# Nanobody design against a Campylobacter single-stranded DNA-binding protein

A tryptophan on a helix is the landmark of this site on the single-stranded DNA-binding protein of Campylobacter sp. Nearby lie a phenylalanine, two lysines, an aspartate and the strand that ends the chain. All structures and binding outcomes here are computed, not measured.

Target sequence: MNIVILKGRLTRDSEIKEFQGGGKVLNNALALSRVWYDQDRNKHEETDFVDIKANFVDIKANNGVADFIAKWFKKGDGISIEGRLKQESWHDKETGANRSRIVVLVENAFLS

Starting nanobody: DVQLVESGGGLVQAGGSLRVSCAASGRITSNLVMGWFRQAPGKEREFVAAILLRNGSTYYADSVKGRFTISRDSAKNTVYLQMNSLKPEDTAVYYCAAAETIYVNGGDVPIPWAYWGQGTQVTVSS

Predicted structure:
């Protein structure tokens, strides 16, 4: 079983890349945030949201899902996604190194 | 629930302009999608335009691109359809519609239009 469910904000406006075979791909990232409170609540109400840690998760979408995300969502918009983890691997021509990244391949997306 | 009221329909000469309005009331969230459909006599209802209230993203049917503009006034929960360069073929009852969300599931998924207005007549004379 390989299922990922995330809620976050898009880090940039999406761009669609089209390939000669008719396929479409979107690459973006989600900012995932958490909020933490300390014991000094009056002073913290204005600073709690400054102390948010954010994690970035690379996302990828193809075809109709890519079109949907690019059409309806802008940089900073909240989005909920369902998808699966994929490892993408390649050989870096300049350095000769093998490289990889983990992305979430988005299969479903909706407002959040 | 959401209630929708259209206004601004009427008679206009070909080449002219007209603006119709749709006011939404009831349980309104920023995620509401509002849009316009039209139905000419003897034809099926067809999609015209849609807007997401949250961010102003818009979508248009090919037949109206470049001539029609959908816009919003988020403070009033109202959307407008500005119709320019009108043609006799644009004659129809124009319906406002709304959906509480948009989503996609592995492919194209139609907007789940759940709420409808009663319509406003637009007539374009030649």
């Amino acid at each position: 079983m390989n299922i990922v469910i995330l809620k976050g904000r898009l880090t940039r406006d999406s761009e669609i890349k089209e390939f000669q075979g008719g396929g479409k791909v979107l690459n973006n990232a989600l900012a995932l945030s958490r909020v933490w409170y300390d014991q000094d609540r009056n002073k913290h109400e204005e600073t709690d949201f400054v102390d948010i840690k954010a994690n970035f998760v690379d996302i990828k979408a193809n075809n109709g899902v890519a079109d949907f995300i690019a059409k309806w969502f802008k940089k900073g918009d909240g989005i909920s996604i369902e998808g699966r983890l994929k490892q993408e691997s390649w050989h870096d021509k300049e350095t000769g190194a093998n490289r990889s990244r983990i992305v979430v391949l988005v299969e479903n997306a909706f407002l959040s | 629930d959401v209630q929708l009221v259209e206004s601004g329909g009427g008679l206009v000469q070909a080449g002219g302009s007209l603006r119709v309005s749709c006011a939404a009331s009831g349980r309104i969230t920023s995620n509401l999608v509002m849009g316009w459909f039209r139905q000419a006599p003897g034809k099926e209802r067809e999609f015209v335009a849609a807007i997401l209230l949250r961010n102003g993203s818009t979508y248009y049917a090919d037949s109206v691109k470049g001539r029609f503009t959908i816009s919003r006034d988020s403070a009033k929960n109202t959307v407008y359809l500005q119709m320019n360069s009108l043609k006799p073929e644009d004659t129809a009852v124009y319906y406002c519609a709304a959906a509480e969300t948009i989503y996609v599931n592995g492919g194209d998924v139609p907007i789940p239009w759940a709420y409808w207005g009663q319509g406003t007549q637009v007539t374009v004379s030649s």

Numbering is sequential along each chain and follows no antibody scheme. At the start, the binder's CDR2 meets target W72 and its polar neighbors, while CDR3 runs along the target strand from E107 to L111.

1. S57I replaces a CDR2 serine that rests against target W72. The substitution is predicted to be unfavorable for binding. No reliable pose emerges, so a poor fit for the branched, nonpolar side chain is only a guess.

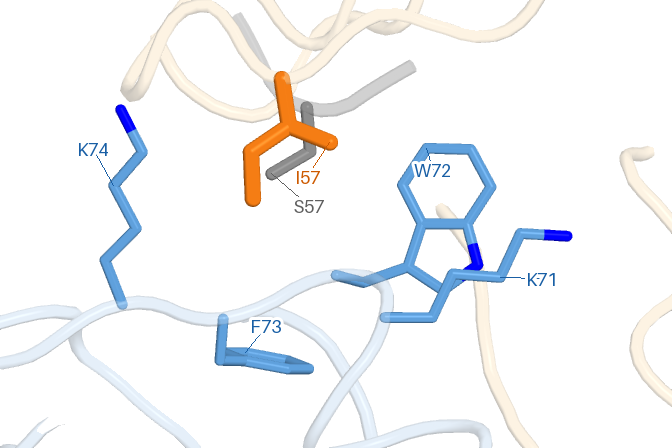
S57I near target K71, W72 and K74, with the old side chain gray, the new one orange and target residues blue. Here and below, any dashes link polar atoms that lie close in one sampled model; the text follows the consensus of the predictions, so the two can differ.

2. N31T, N55Q and S57R come together. Binder N31 touches target L111, N55 hydrogen-bonds to target W72, K74 and D77, and S57 touches W72. Against the running best, the variant likely ties on predicted binding and is not kept. T31 and Q55 largely disengage, while R57 bonds to the W72 backbone, touches K74 and forms a salt bridge with D77. Arginine may be taking over the asparagine's role.

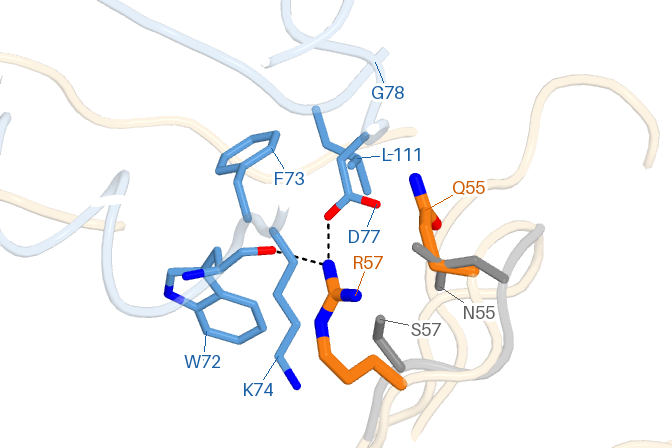
S57R and N55Q near target W72, K74 and D77, with the old binder laid onto the new pose.

3. R54Q replaces a CDR2 arginine that hydrogen-bonds to the backbone of target G78 and S112. What it does, basically, is sharply reduce predicted binding. The binder cannot be placed reliably, perhaps because the shorter, neutral glutamine cannot bridge those backbone groups.

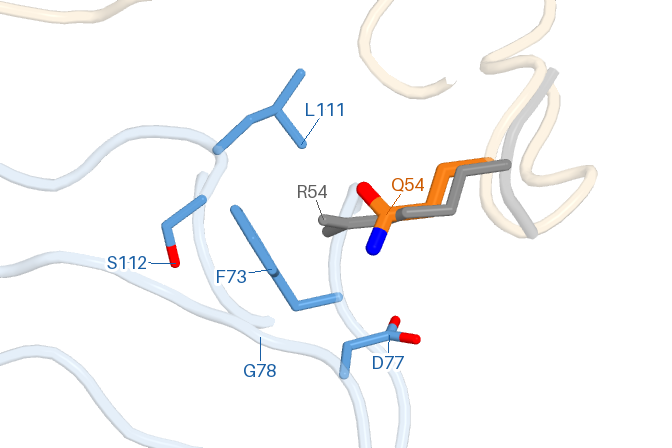
R54Q laid onto the earlier pose, near target D77, G78 and S112.

4. S57Y and I102N alter the serine beside target W72 and a CDR3 isoleucine nestled among target F68, W72 and L111. The pair is computed to be strongly unfavorable for binding, and its pose is uncertain. A polar amide in that hydrophobic cluster is a plausible cost, though the tyrosine may contribute.

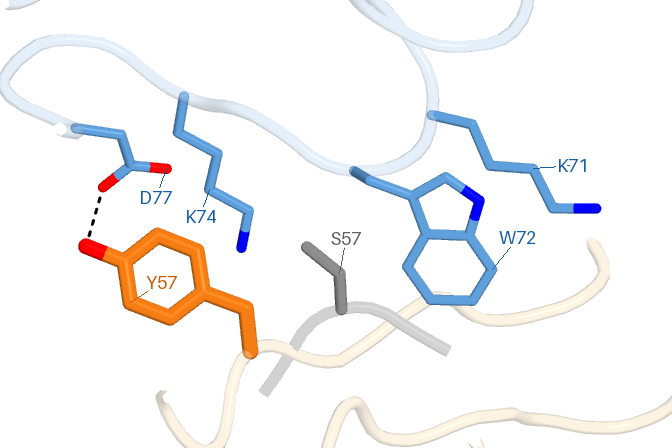
S57Y near target K71, W72, K74 and D77.

5. S57H, Y103I and D108I change the same serine, a CDR3 tyrosine lying on target F110, and a CDR3 aspartate with no stable contact. Against the running best, the variant likely loses heavily on modelled binding. Without a dependable pose, the cause stays unresolved.

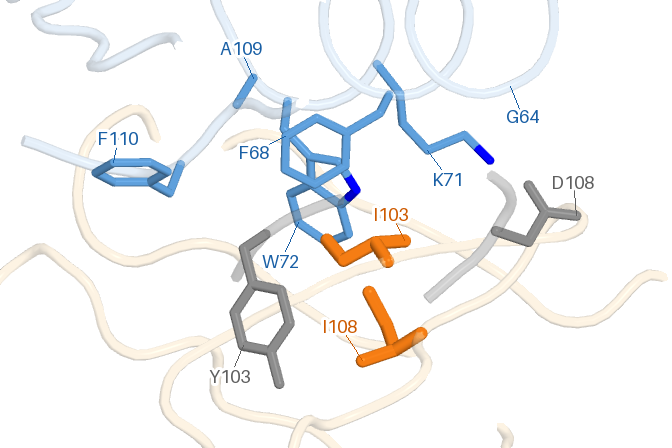
Y103I and D108I laid onto the earlier pose, near target F68, W72 and F110.

6. Y103S alone replaces the tyrosine on target F110. Its effect is to boost predicted binding, and this variant becomes the running best. Serine still touches F110, so the ring appears dispensable, but the contacts do not explain the gain.

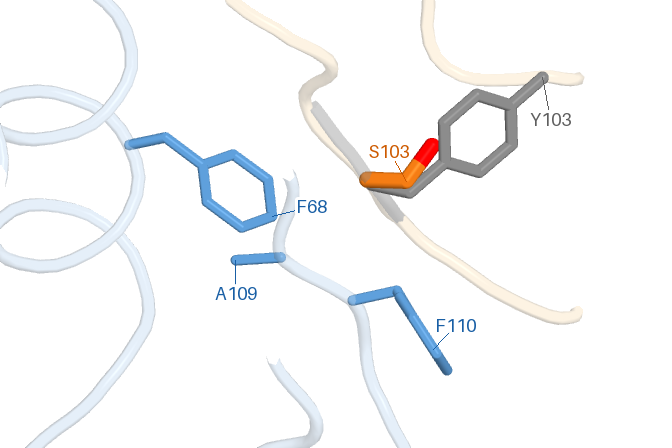
Y103S near target F68, A109 and F110.

7. I102L, N105I and D108K all lie in CDR3. Binder I102 contacts target F68, W72 and L111 and pairs with the L111 backbone, N105 touches target N108, and D108 has no stable partner. The set is predicted to be favorable for binding and is carried forward. L102 keeps the same contacts, I105 meets target F110, and K108 stays free. Binder V109 gains target F68, while G106 loses a backbone bond to target E107. Added nonpolar contact may explain the gain, though no substitution is isolated.

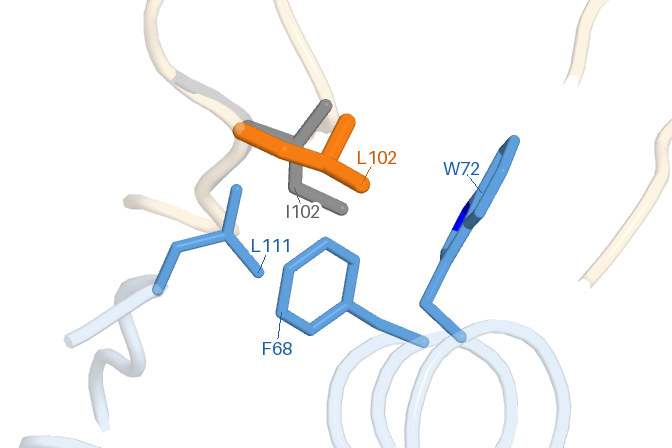
I102L near target F68, W72 and L111.

8. V104P replaces a CDR3 valine that sits against target V65, F68 and A109 and pairs with the A109 backbone. Against the running best, it likely loses by a wide margin on computed binding. Proline only grazes the target strand, and the backbone bond from binder L102 to target L111 also disappears. Lacking an amide hydrogen, proline probably disrupts the strand pairing.

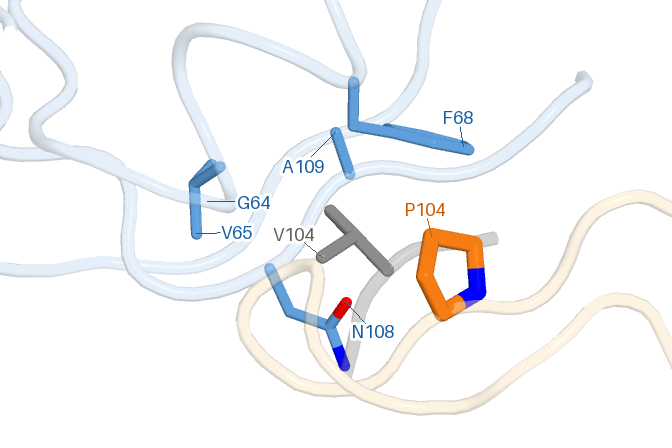
V104P near target V65, F68 and A109.

9. N31V, Y59M and I105L span all three CDRs. Binder N31 touches target L111, Y59 lies against target K71 and W72, and I105 against target F110. What the trio does is greatly reduce predicted binding. No trustworthy pose remains to show which change matters.

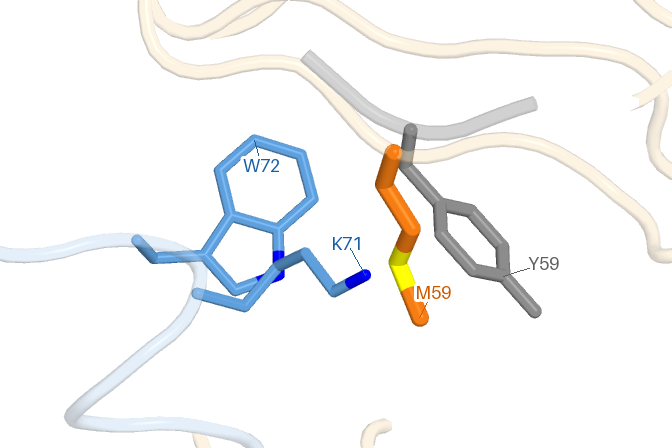
Y59M near target K71 and W72.

10. N55Q and V104W enlarge the asparagine bonded to target W72, K74 and D77 and the valine against target V65, F68 and A109. The pair is modelled as highly unfavorable for binding. W104 keeps the backbone pairing and reaches target G64 and E107. Q55 trades its contacts for a bond to target G78, which binder R54 loses. Either a disturbed polar network or crowding by tryptophan could be responsible.

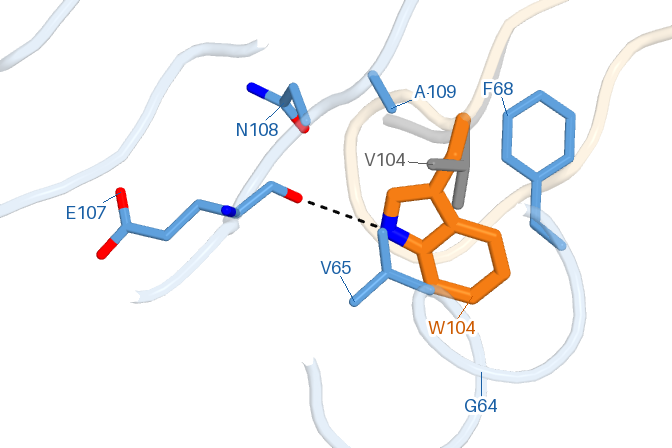
V104W near target G64, V65, F68 and A109.

11. V109M and P110R change a CDR3 valine touching target F68 and the adjacent proline, which has no stable contact. Against the running best, the pair likely wins on predicted binding and is carried forward. M109 spans target F68 and W72, while R110 finds no lasting partner. Flexible methionine plausibly covers the aromatic rings better, though removing proline may also reshape the loop.

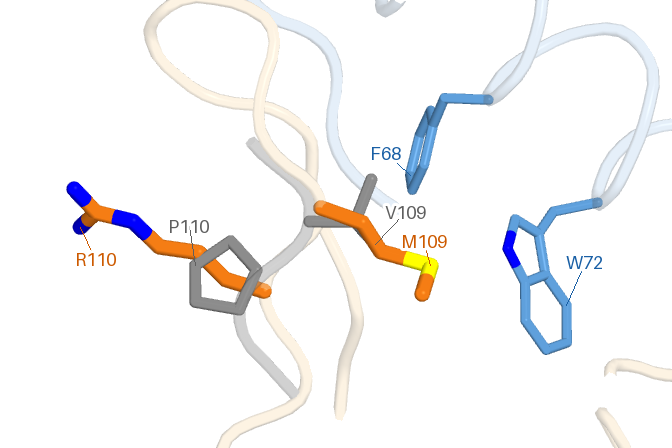
V109M and P110R near target F68 and W72.

12. M34V and T101S alter a CDR1 methionine with no stable contact and a CDR3 threonine that grazes target L111. Basically, they leave computed binding as it was, and are not kept. Neither new residue engages the target, which suggests that both are peripheral.

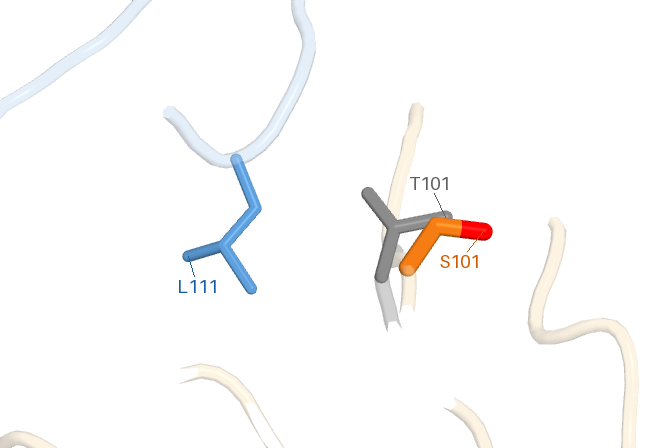
T101S near target L111.

13. L52F, Y59E and V104T come together. Binder L52 touches target W72 and L111, Y59 touches W72, and V104 sits against target V65, F68 and A109. The combination is predicted to be very unfavorable for binding. Yet those contacts persist, and E59 adds a salt bridge to target K71. Burying threonine's hydroxyl, losing the tyrosine ring or crowding at position 52 might outweigh that gain.

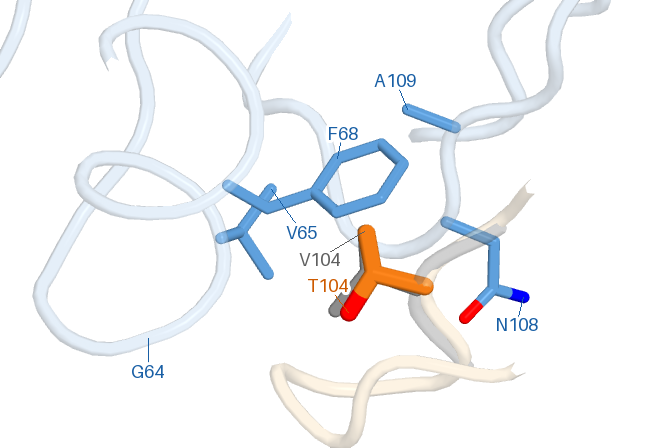
V104T near target V65, F68 and A109.

14. T29D and T101S replace a CDR1 threonine without a stable contact and the threonine grazing target L111. Against the running best, the pair likely ties on modelled binding and is set aside. Neither new residue holds a contact, so the added charge probably faces solvent.

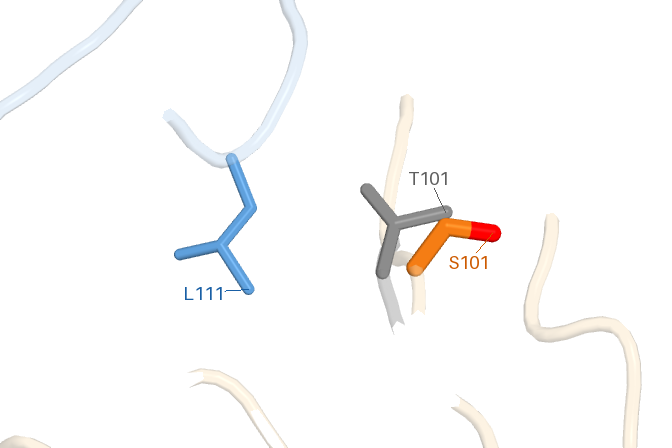
T101S beside target L111.

15. W113F and A114S change the end of CDR3, where neither residue has a lasting target contact. They leave predicted binding essentially as it was and are not adopted. Both stay off the target, which may explain the tie, although binder I111 picks up contact with target W72.

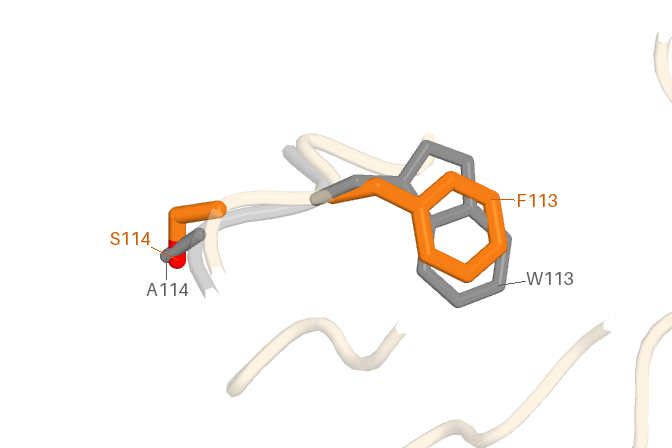
W113F and A114S, with no target residue close enough to draw.

16. L52F alone enlarges the CDR2 leucine against target W72 and L111. It is computed to be unfavorable for binding. Phenylalanine keeps both partners and binder L102 gains target F73, but binder S57 loses a hydrogen bond to the target K71 backbone. The larger ring may nudge CDR2 out of place.

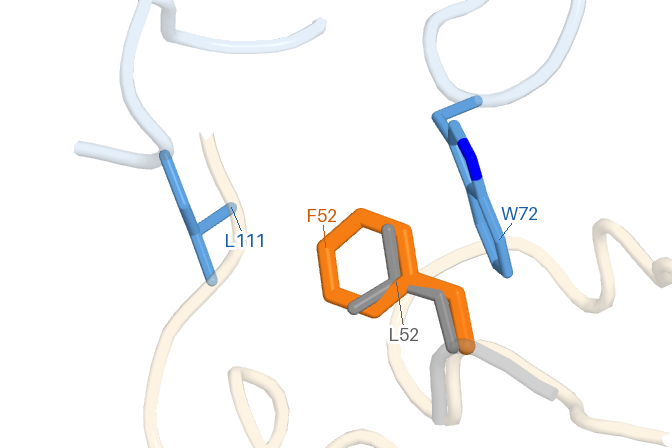
L52F near target W72 and L111.

17. T29D, W113F and A114S combine changes at CDR1 and CDR3 positions that lack stable target contacts. Against the running best, the variant likely ties on predicted binding and is not kept. The new residues also stay unengaged, consistent with variants 14 and 15.

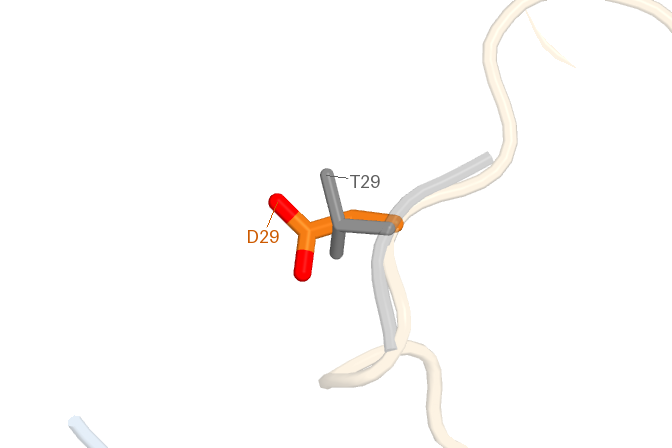
T29D, with no target residue close enough to draw.

The overall best is variant 11, carrying I102L, Y103S, N105I, D108K, V109M and P110R. Its predicted binding is far better than that of the starting design, and its interface is modelled with moderate confidence.

Final nanobody: DVQLVESGGGLVQAGGSLRVSCAASGRITSNLVMGWFRQAPGKEREFVAAILLRNGSTYYADSVKGRFTISRDSAKNTVYLQMNSLKPEDTAVYYCAAAETLSVIGGKMRIPWAYWGQGTQVTVSS

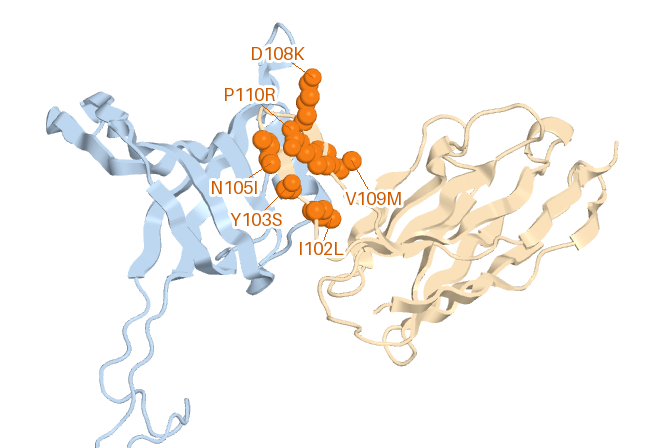
The final complex, with the target pale blue, the binder pale orange and side chains that differ from the start as orange spheres.

The predictions favor a CDR3 that pairs its backbone with target A109 and L111 and covers the nearby hydrophobic surface with medium-sized nonpolar side chains. That means leucine at binder 102 against target F68, W72 and L111, valine at 104 against V65 and F68, isoleucine at 105 on F110, and methionine at 109 across F68 and W72. Serine is preferred to tyrosine at 103, the only gain traced to a single substitution.

In CDR2, they favor keeping R54 and N55 for hydrogen bonds around target D77 and G78, with L52, S57 and Y59 against target W72. They disfavor proline at binder 104, glutamine at 54, isoleucine at 57 and phenylalanine at 52. Polar residues at 102 or 104 and tryptophan at 104 also look risky, though they appear only in combinations. The substitutions tried at binder 29, 34, 101, 113 and 114 make little predicted difference.